Nanobody variants against C2orf69

Target, human mitochondrial protein C2orf69: SSCSQARTMNPGGSGGARCSLSAEVRRRQCLQLSTVPGADPQRSNELLLLAAAGEGLERQDLPGDPAKEEPQPPPQHHVLYFPGDVQNYHEIMTRHPENYQWENWSLENVATILAHRFPNSYIWVIKCSRMHLHKFSCYDNFVKSNMFGAPEHNTDFGAFKHLYMLLVNAFNLSQNSLSKKSLNVWNKDSIASNCRSSPSHTTNGCQGEKVRTCEKSDESAMSFYPPSLNDASFTLIGFSKGCVVLNQLLFELKEAKKDKNIDAFIKSIRTMYWLDGGHSGGSNTWVTYPEVLKEFAQTGIIVHTHVTPYQVRDPMRSWIGKEHKKFVQILGDLGMQVTSQIHFTKEAPSIENHFRVHEVF

Starting nanobody, numbered sequentially rather than by an antibody scheme: QVQLQESGGGLVQPGSSLRLSCAASGFTFSKYDMHWVRQAPGKGPEWVSTISTSGSMTAYATSVKGRFSISRDNPSKTLYLQMNSLRPEDSAVYYCAKDKYPYWKDSEWDHRGQGTQVTVSS

Predicted complex (target, then binder):
């Protein structure tokens, strides 16, 4: 198939066989986990994982005398992305009579963008559990929502517990799947893999004649470590409607940190990004309650907000821009590290620029 | 200026069918998602169903899924709700409602008509 891409993005890849982005994604192991339970087994989410490509190639393996004692897996960084309205798997979007227009922003394509932005991180896309009209994302497992997915935030819904248990279960499922793939490396030739790009010779030192087993070649598959919570750190990203998850987590901080496991998880979150948050309801698109933000500021989490006129300069939803300003101001007054940008300010508001925030944050 | 006029309600026995209609005027009907909402005595409004601008996508409350069918005719600016296998619990005043926003931006109903009474009793 053709590698058509958002045409305005890559000047150097004007059409042509621009599959370099896709080729890098094909090198990462990609898992689609269709039913991952959270804290309540009846509340599950679908997740998409792009495993990190890199490994600690430092001299940790140096002969010499490496870790003669505690074989420590390298610390992992995980990016958790909560998509917005319209976004779904590419195949579903292209079959949708209206959503096909935005197929470049499918869960897979955004995961690829994030993988390039965070090249040494595991990328997780956490899909909402319900889509109203197959287009409005509703995060019912994370926050009390009306039929359109607009949230009613509170301190005890259980979003932190749900997210934590989703990760525990997803990491376990990923470990099992990646372990089986490692066992199958011996027979990987059939996966062929579009290694049409010059079949890199297996590095296992094996080259054909040397090591039949040499085909294990694509050792890059072997160099991927399964996801692990030990010493892991996290970045959370909400886009558009997905920001409701981040907001709900803020409301829960005071109560959630009373659980030791969840408190440890909270302490492992380094950075949170709000990308162009917006929803109906007349208020509460951004958290503006000082009591809630005071608890958040004590975490030391680095905050990024990236917005566009599509959300913050919308006369039909005028509260969004005011609340965004207030969110940033209160956190700044509380001493929190906040970076805030408004993108595309010289262009008319558009849903296209709303999505393009992924390219410029 | 937005006007929505519901019709087609009545008193029926359990298991019966009814078809509700909603005539719309005062706005560009084809640019908005449309909803059916019902309200039983002593209860708040309950969302029943939504249909996209073209009619290609529909959504239903769990309590009516499989029994109710929403449709629209954009040339005649009319919204419909086919209600089959009616139950006493379906008794309510049924309203059609216009979504507040153009379909791709957000969803929240803005305006509703006067309603039509549906009573299901033996």
């Amino acid at each position: 198939s053709s590698c058509s891409q958002a045409r305005t993005m890559n000047p150097g890849g004007s059409g042509g066989a621009r599959c370099s982005l896709s080729a890098e994604v094909r090198r990462r192991q990609c898992l689609q986990l269709s039913t991952v339970p959270g804290a309540d087994p009846q509340r599950s989410n679908e997740l998409l994982l792009l495993a990190a490509a890199g490994e600690g190639l430092e001299r940790q393996d140096l002969p010499g005398d490496p870790a003669k004692e505690e074989p420590q897996p390298p610390p992992q960084h995980h990016v958790l992305y909560f998509p917005g309205d319209v976004q779904n798997y590419h195949e579903i979007m292209t079959r949708h009579p209206e959503n096909y227009q935005w197929e470049n922003w499918s869960l897979e394509n955004v995961a690829t963008i994030l993988a390039h932005r965070f090249p040494n991180s595991y990328i997780w896309v956490i899909k909402c559990s319900r889509m109203h009209l197959h287009k409005f994302s509703c995060y019912d497992n994370f926050v009390k929502s009306n039929m359109f997915g607009a949230p009613e935030h509170n301190t005890d819904f259980g979003a932190f517990k749900h997210l934590y248990m989703l990760l525990v279960n997803a990491f376990n499922l990923s470990q099992n799947s990646l372990s089986k793939k490692s066992l199958n490396v011996w027979n990987k030739d059939s996966i062929a893999s579009n290694c049409r790009s010059s079949p890199s010779h297996t590095t296992n030192g094996c080259q054909g004649e040397k090591v039949r087993t040499c085909e294990k070649s694509d050792e890059s598959a072997m160099s991927f470590y399964p996801p692990s919570l030990n010493d892991a750190s996290f970045t959370l990203i909400g886009f558009s409607k997905g920001c409701v998850v981040l907001n709900q987590l803020l409301f829960e901080l005071k109560e959630a940190k009373k659980d030791k496991n969840i408190d440890a998880f909270i302490k492992s979150i380094r950075t949170m990004y709000w990308l162009d948050g917006g929803h109906s309801g007349g208020s509460n698109t951004w958290v503006t309650y000082p009591e809630v933000l005071k608890e958040f500021a004590q975490t030391g989490i680095i905050v990024h907000t990236h917005v566009t006129p599509y959300q913050v300069r919308d006369p039909m939803r005028s509260w969004i821009g005011k609340e965004h300003k207030k969110f940033v101001q209160i956190l700044g007054d509380l001493g929190m590290q906040v970076t805030s940008q408004i993108h595309f300010t010289k262009e008319a508001p558009s849903i296209e620029n709303h999505f393009r925030v992924h390219e410029v944050f | 200026q937005v006007q929505l006029q519901e019709s087609g309600g009545g008193l029926v026995q359990p298991g019966s069918s009814l078809r509700l209609s909603c005539a719309a005027s005062g706005f560009t009907f084809s640019k908005y998602d449309m909803h059916w909402v019902r309200q039983a005595p002593g209860k708040g409004p309950e969302w029943v169903s939504t249909i996209s601008t073209s009619g290609s996508m529909t959504a239903y409350a769990t309590s009516v899924k499989g029994r109710f069918s929403i449709s629209r005719d954009n040339p005649s600016k009319t919204l419909y709700l086919q209600m089959n296998s009616l139950r006493p619990e379906d008794s309510a005043v049924y309203y059609c409602a216009k979504d507040k926003y153009p379909y791709w931006k957000d969803s929240e109903w803005d305006h509703r008509g006067q309603g039509t009474q549906v009573t299901v009793s033996s």

All structures and binding changes here are computed predictions, unconfirmed by measurement.

Round 1. Does W109→D, in the nanobody's CDR3 loop, make it a weaker binder?

Result: Yes, it is predicted to be weaker. W109 rests against target F148, while the aspartate variant has no reliable pose. A small, charged group probably suits that aromatic ring poorly. The starting design remains the reference, the best so far, on which each round builds.

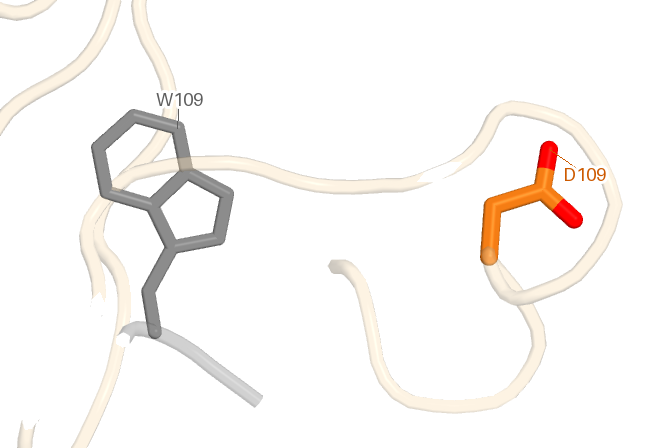
W109→D with the old binder overlaid on the new pose, old side chain gray and new orange, and no target residue (blue elsewhere) near enough to draw. Only one of the repeated predictions is pictured each time, with dashes for its possible hydrogen bonds; some don't hold up in repeat predictions, and the text doesn't count them.

Round 2. Is the CDR3 variant E108→H predicted to bind more strongly?

Result: No, it appears to bind more weakly. E108 only grazes target F148, S280 and G281, and the variant cannot be placed with confidence, so contacts do not explain the loss.

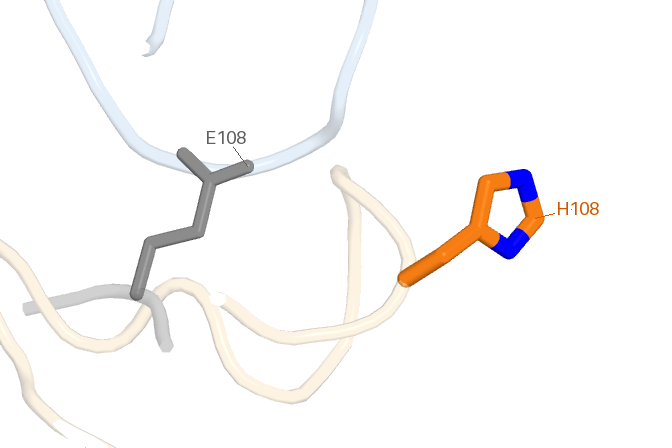
E108→H with the binders overlaid and no target residue in drawing range.

Round 3. Is W109→H a gain-of-affinity edit?

Result: No, predicted affinity falls, and the pose is uncertain. Histidine keeps a ring but may be too small and polar to replace tryptophan against target F148.

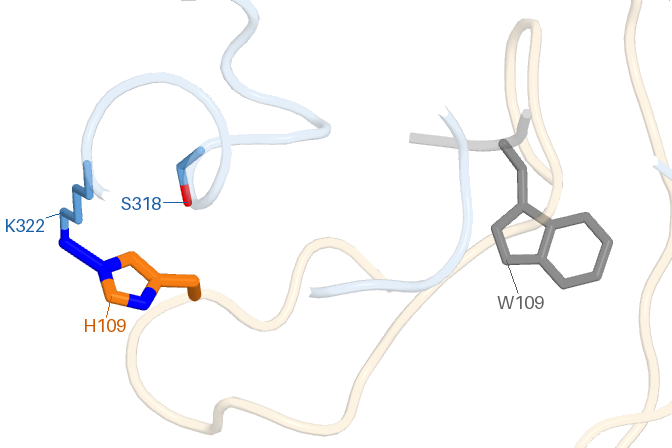
W109→H with the binders overlaid, showing target S318 and K322.

Round 4. Does W109→Y weaken binding?

Result: No, predicted binding is in fact slightly stronger. Tyrosine keeps the contact with target F148 and also reaches M147, suggesting that a large aromatic side chain suits this hydrophobic patch. This variant becomes the reference.

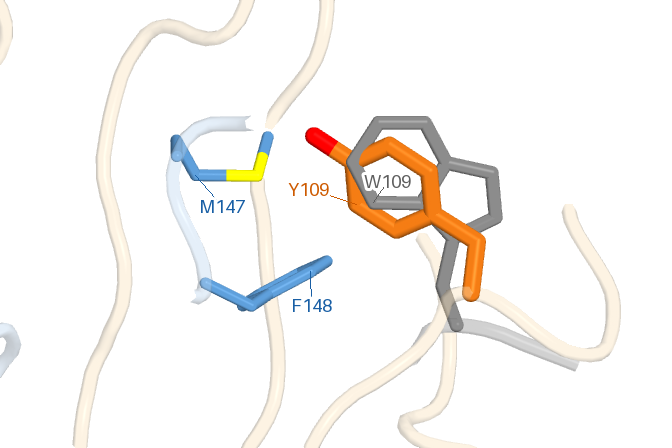
W109→Y beside target M147 and F148.

Round 5. Is T50→R + E108→L predicted to bind more strongly?

Result: No, it appears far weaker, with no dependable pose. In the reference, T50 in CDR2 lies against target H132 and L133, while binder E108 meets target S280 and hydrogen-bonds to the G281 backbone. Arginine may crowd its site, and leucine's side chain cannot hydrogen-bond, but neither edit is tested alone.

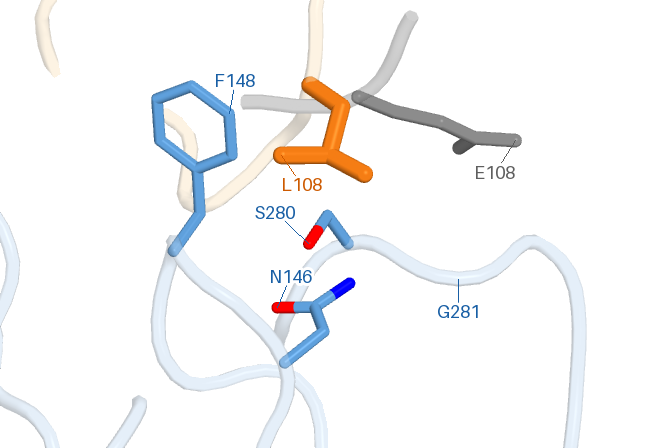
E108→L with target N146, F148, S280 and G281.

Round 6. Does the CDR2 pair T50→Y + T58→Y raise affinity?

Result: No, it lowers predicted affinity. Y50 keeps target L133, trades H132 for F136 and hydrogen-bonds to K135. Binder position 58 loses its faint touch on target L133. The nanobody also sits differently, perhaps to accommodate the added bulk.

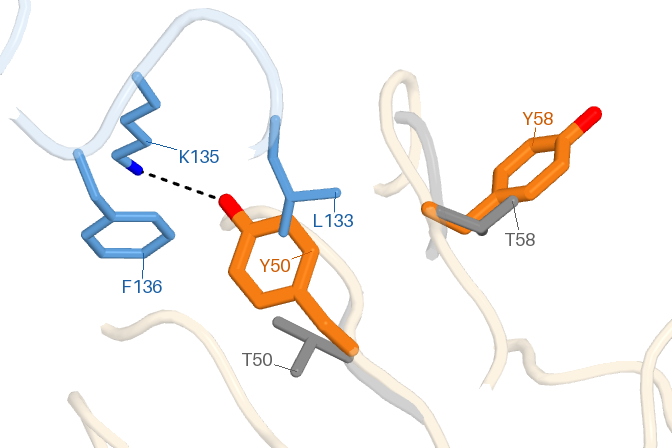
T50→Y + T58→Y with the binders overlaid, showing target L133, K135 and F136.

Round 7. Does S56→I + Y109→F make a weaker binder?

Result: Not weaker, just about equivalent in the prediction. Position 56 in CDR2 still touches target P97, and binder F109 meets target M147 and F148 as tyrosine does, so the hydroxyl at 109 seems dispensable. Other contacts come and go, and the reference stands.

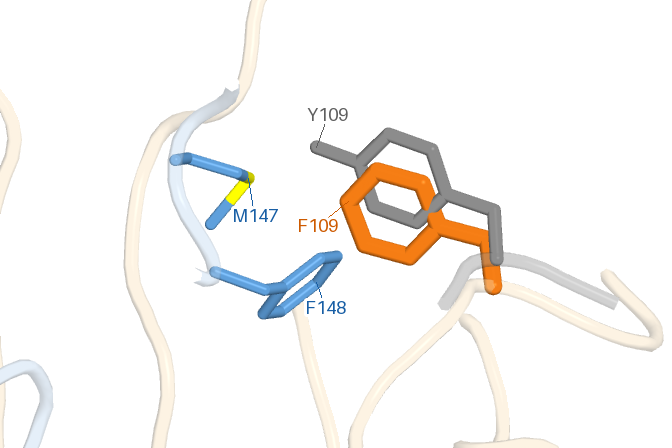
Y109→F beside target M147 and F148.

Round 8. Is T50→S + D106→S predicted to bind more strongly?

Result: Yes, it appears stronger. S50 stays against target L133 and hydrogen-bonds to H132. In CDR3, S106 still touches target H279 and S280 but gives up aspartate's hydrogen bonds to S280 and salt bridge with R317. Elsewhere, binder S54 gains a hydrogen bond to target E98. Smaller polar residues may fit more comfortably, though the credit cannot be divided. Both edits carry forward.

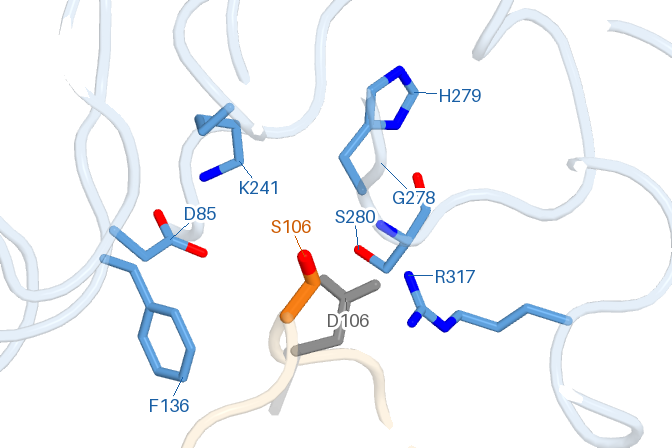
D106→S with nearby target residues including D85, H279, S280 and R317.

Round 9. Does A59→Q + S107→I bring a gain in affinity?

Result: No, predicted affinity drops sharply, and no trustworthy pose emerges. A59 in CDR2 only skims target H132 and L133. S107 in CDR3 nestles against target F136 and F148, with a backbone hydrogen bond to S280. Isoleucine may overfill that space, although glutamine could also contribute.

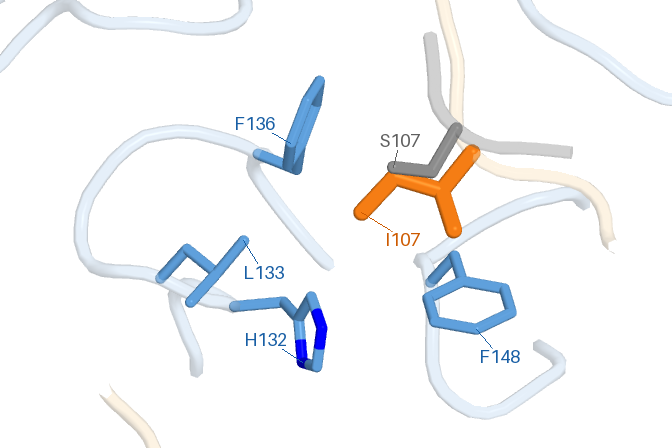
S107→I with target H132, L133, F136 and F148.

Round 10. Does the CDR3 pair Y101→I + K105→Y weaken binding?

Result: Yes, predicted binding is far weaker, and the pose is unresolved. In the reference, Y101 lies against target S280, M316 and R317, while binder K105 touches target Y310 and forms a salt bridge with D314. Losing the broad ring, the positive charge or both is a plausible cause.

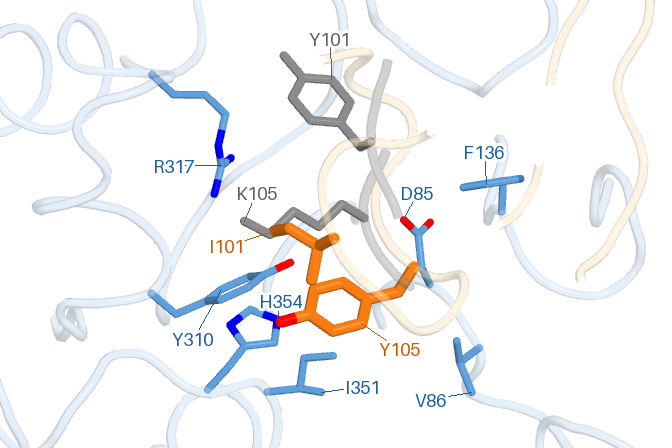
Y101→I + K105→Y with target residues including V86, Y310 and R317.

Round 11. Is the CDR2 variant T53→Y + A59→N predicted to bind more strongly?

Result: Yes, it appears far stronger. Both old residues hardly reach the target. Now Y53 leans on target E98, and binder N59 hydrogen-bonds to target H132 and the L133 backbone. Binder W104 also gains a hydrogen bond to target N99. Turning marginal positions into firm contacts probably outweighs some packing lost elsewhere. The pair enters the reference together.

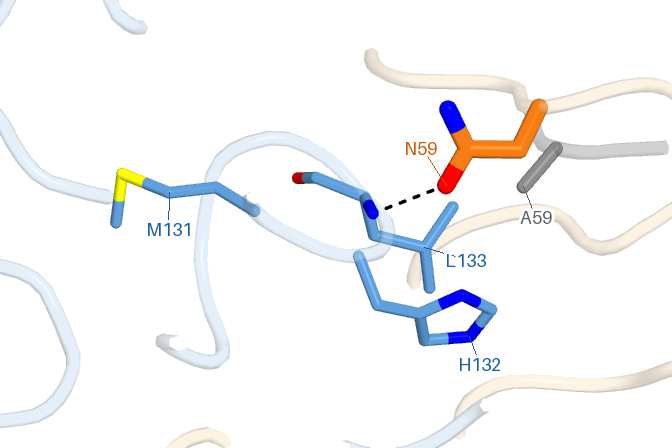
A59→N beside target M131, H132 and L133.

Round 12. Is S52→L, in CDR2, a gain-of-affinity edit?

Result: No, it greatly reduces predicted affinity. Serine hydrogen-bonds to target E98, whereas leucine merely presses against E98 and K135. Binder Y53 and S54 also lose some of their E98 contacts, although Y53 gains a hydrogen bond. A bulky hydrophobic group seems to disrupt the polar network around this carboxylate.

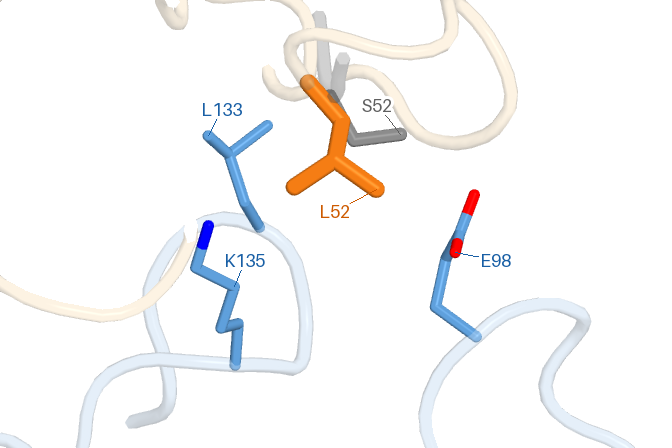
S52→L with target E98, L133 and K135.

Round 13. Does S54→R + M57→Q, both in CDR2, make a weaker binder?

Result: Yes, it is predicted to be weaker. R54 keeps the backbone hydrogen bond to target E98 but loses the one from serine's side chain. Binder Q57 retains methionine's contacts with target H96 and H134, adding L133 and a hydrogen bond to H134. Those gains apparently fail to compensate, though either edit could be responsible.

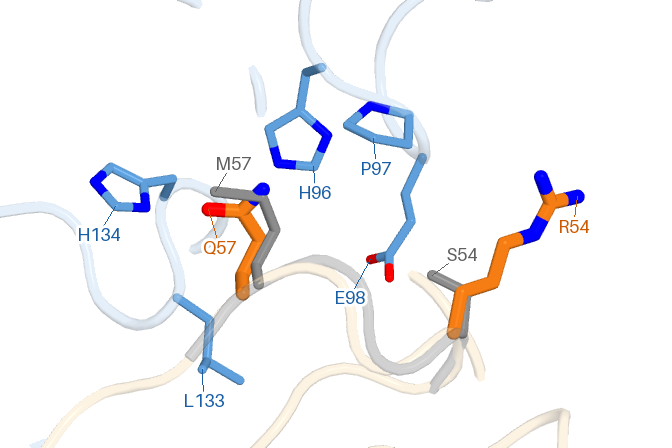
S54→R + M57→Q with target H96, P97, E98, L133 and H134.

Round 14. Is H35→W + G55→Y predicted to bind more strongly?

Result: No, it appears far weaker. In CDR1, W35 adds target M147 to histidine's contact with F148. In CDR2, Y55 loses glycine's marginal contact with target E98. Hydrogen bonds from binder S56 to target E98 and from binder N59 to target H132 disappear, suggesting that one or both larger residues disturb the fit.

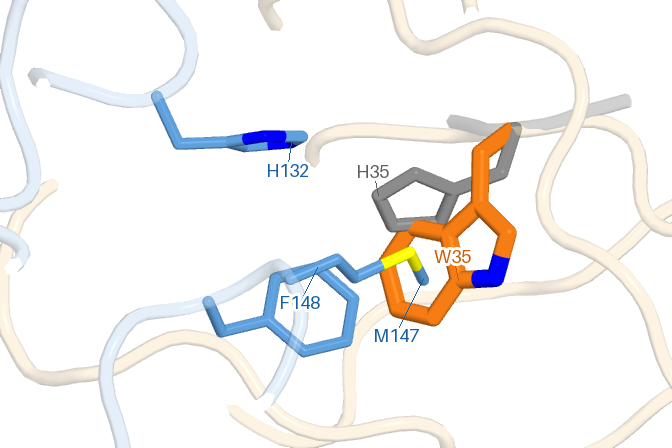
H35→W with target H132, M147 and F148.

The best design overall, from round 11, carries T50→S + T53→Y + A59→N + D106→S + W109→Y and is predicted to bind far better than the start: QVQLQESGGGLVQPGSSLRLSCAASGFTFSKYDMHWVRQAPGKGPEWVSSISYSGSMTNYATSVKGRFSISRDNPSKTLYLQMNSLRPEDSAVYYCAKDKYPYWKSSEYDHRGQGTQVTVSS

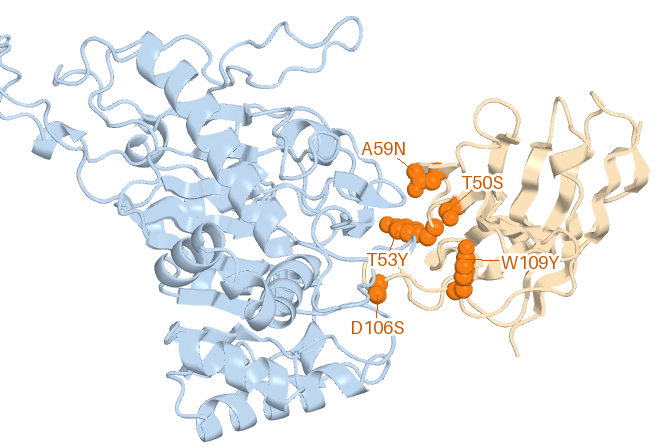
The final complex, with the target pale blue, the binder pale orange and side chains that differ from the start as orange spheres.

The predictions favor a CDR2 that surrounds target E98 with small hydrogen-bonding side chains at binder positions 52 and 54 and a tyrosine at 53. Facing target H132 and L133, they favor the binder's compact, polar S50 and N59. In CDR3, they favor a large aromatic at 109 against target F148, serines at 106 and 107 and glutamate at 108 near target S280, tyrosine at 101 against target M316 and R317, and lysine at 105 opposite target D314. Many of these preferences rest on paired edits. Binder D33, paired with target K135, and the broadly engaged binder W104 also support the modelled interface but are never varied.

The predictions argue against aspartate or histidine at binder position 109, histidine at 108 and leucine at 52, and, less certainly, against added bulk at 35, 50, 54, 55 and 107.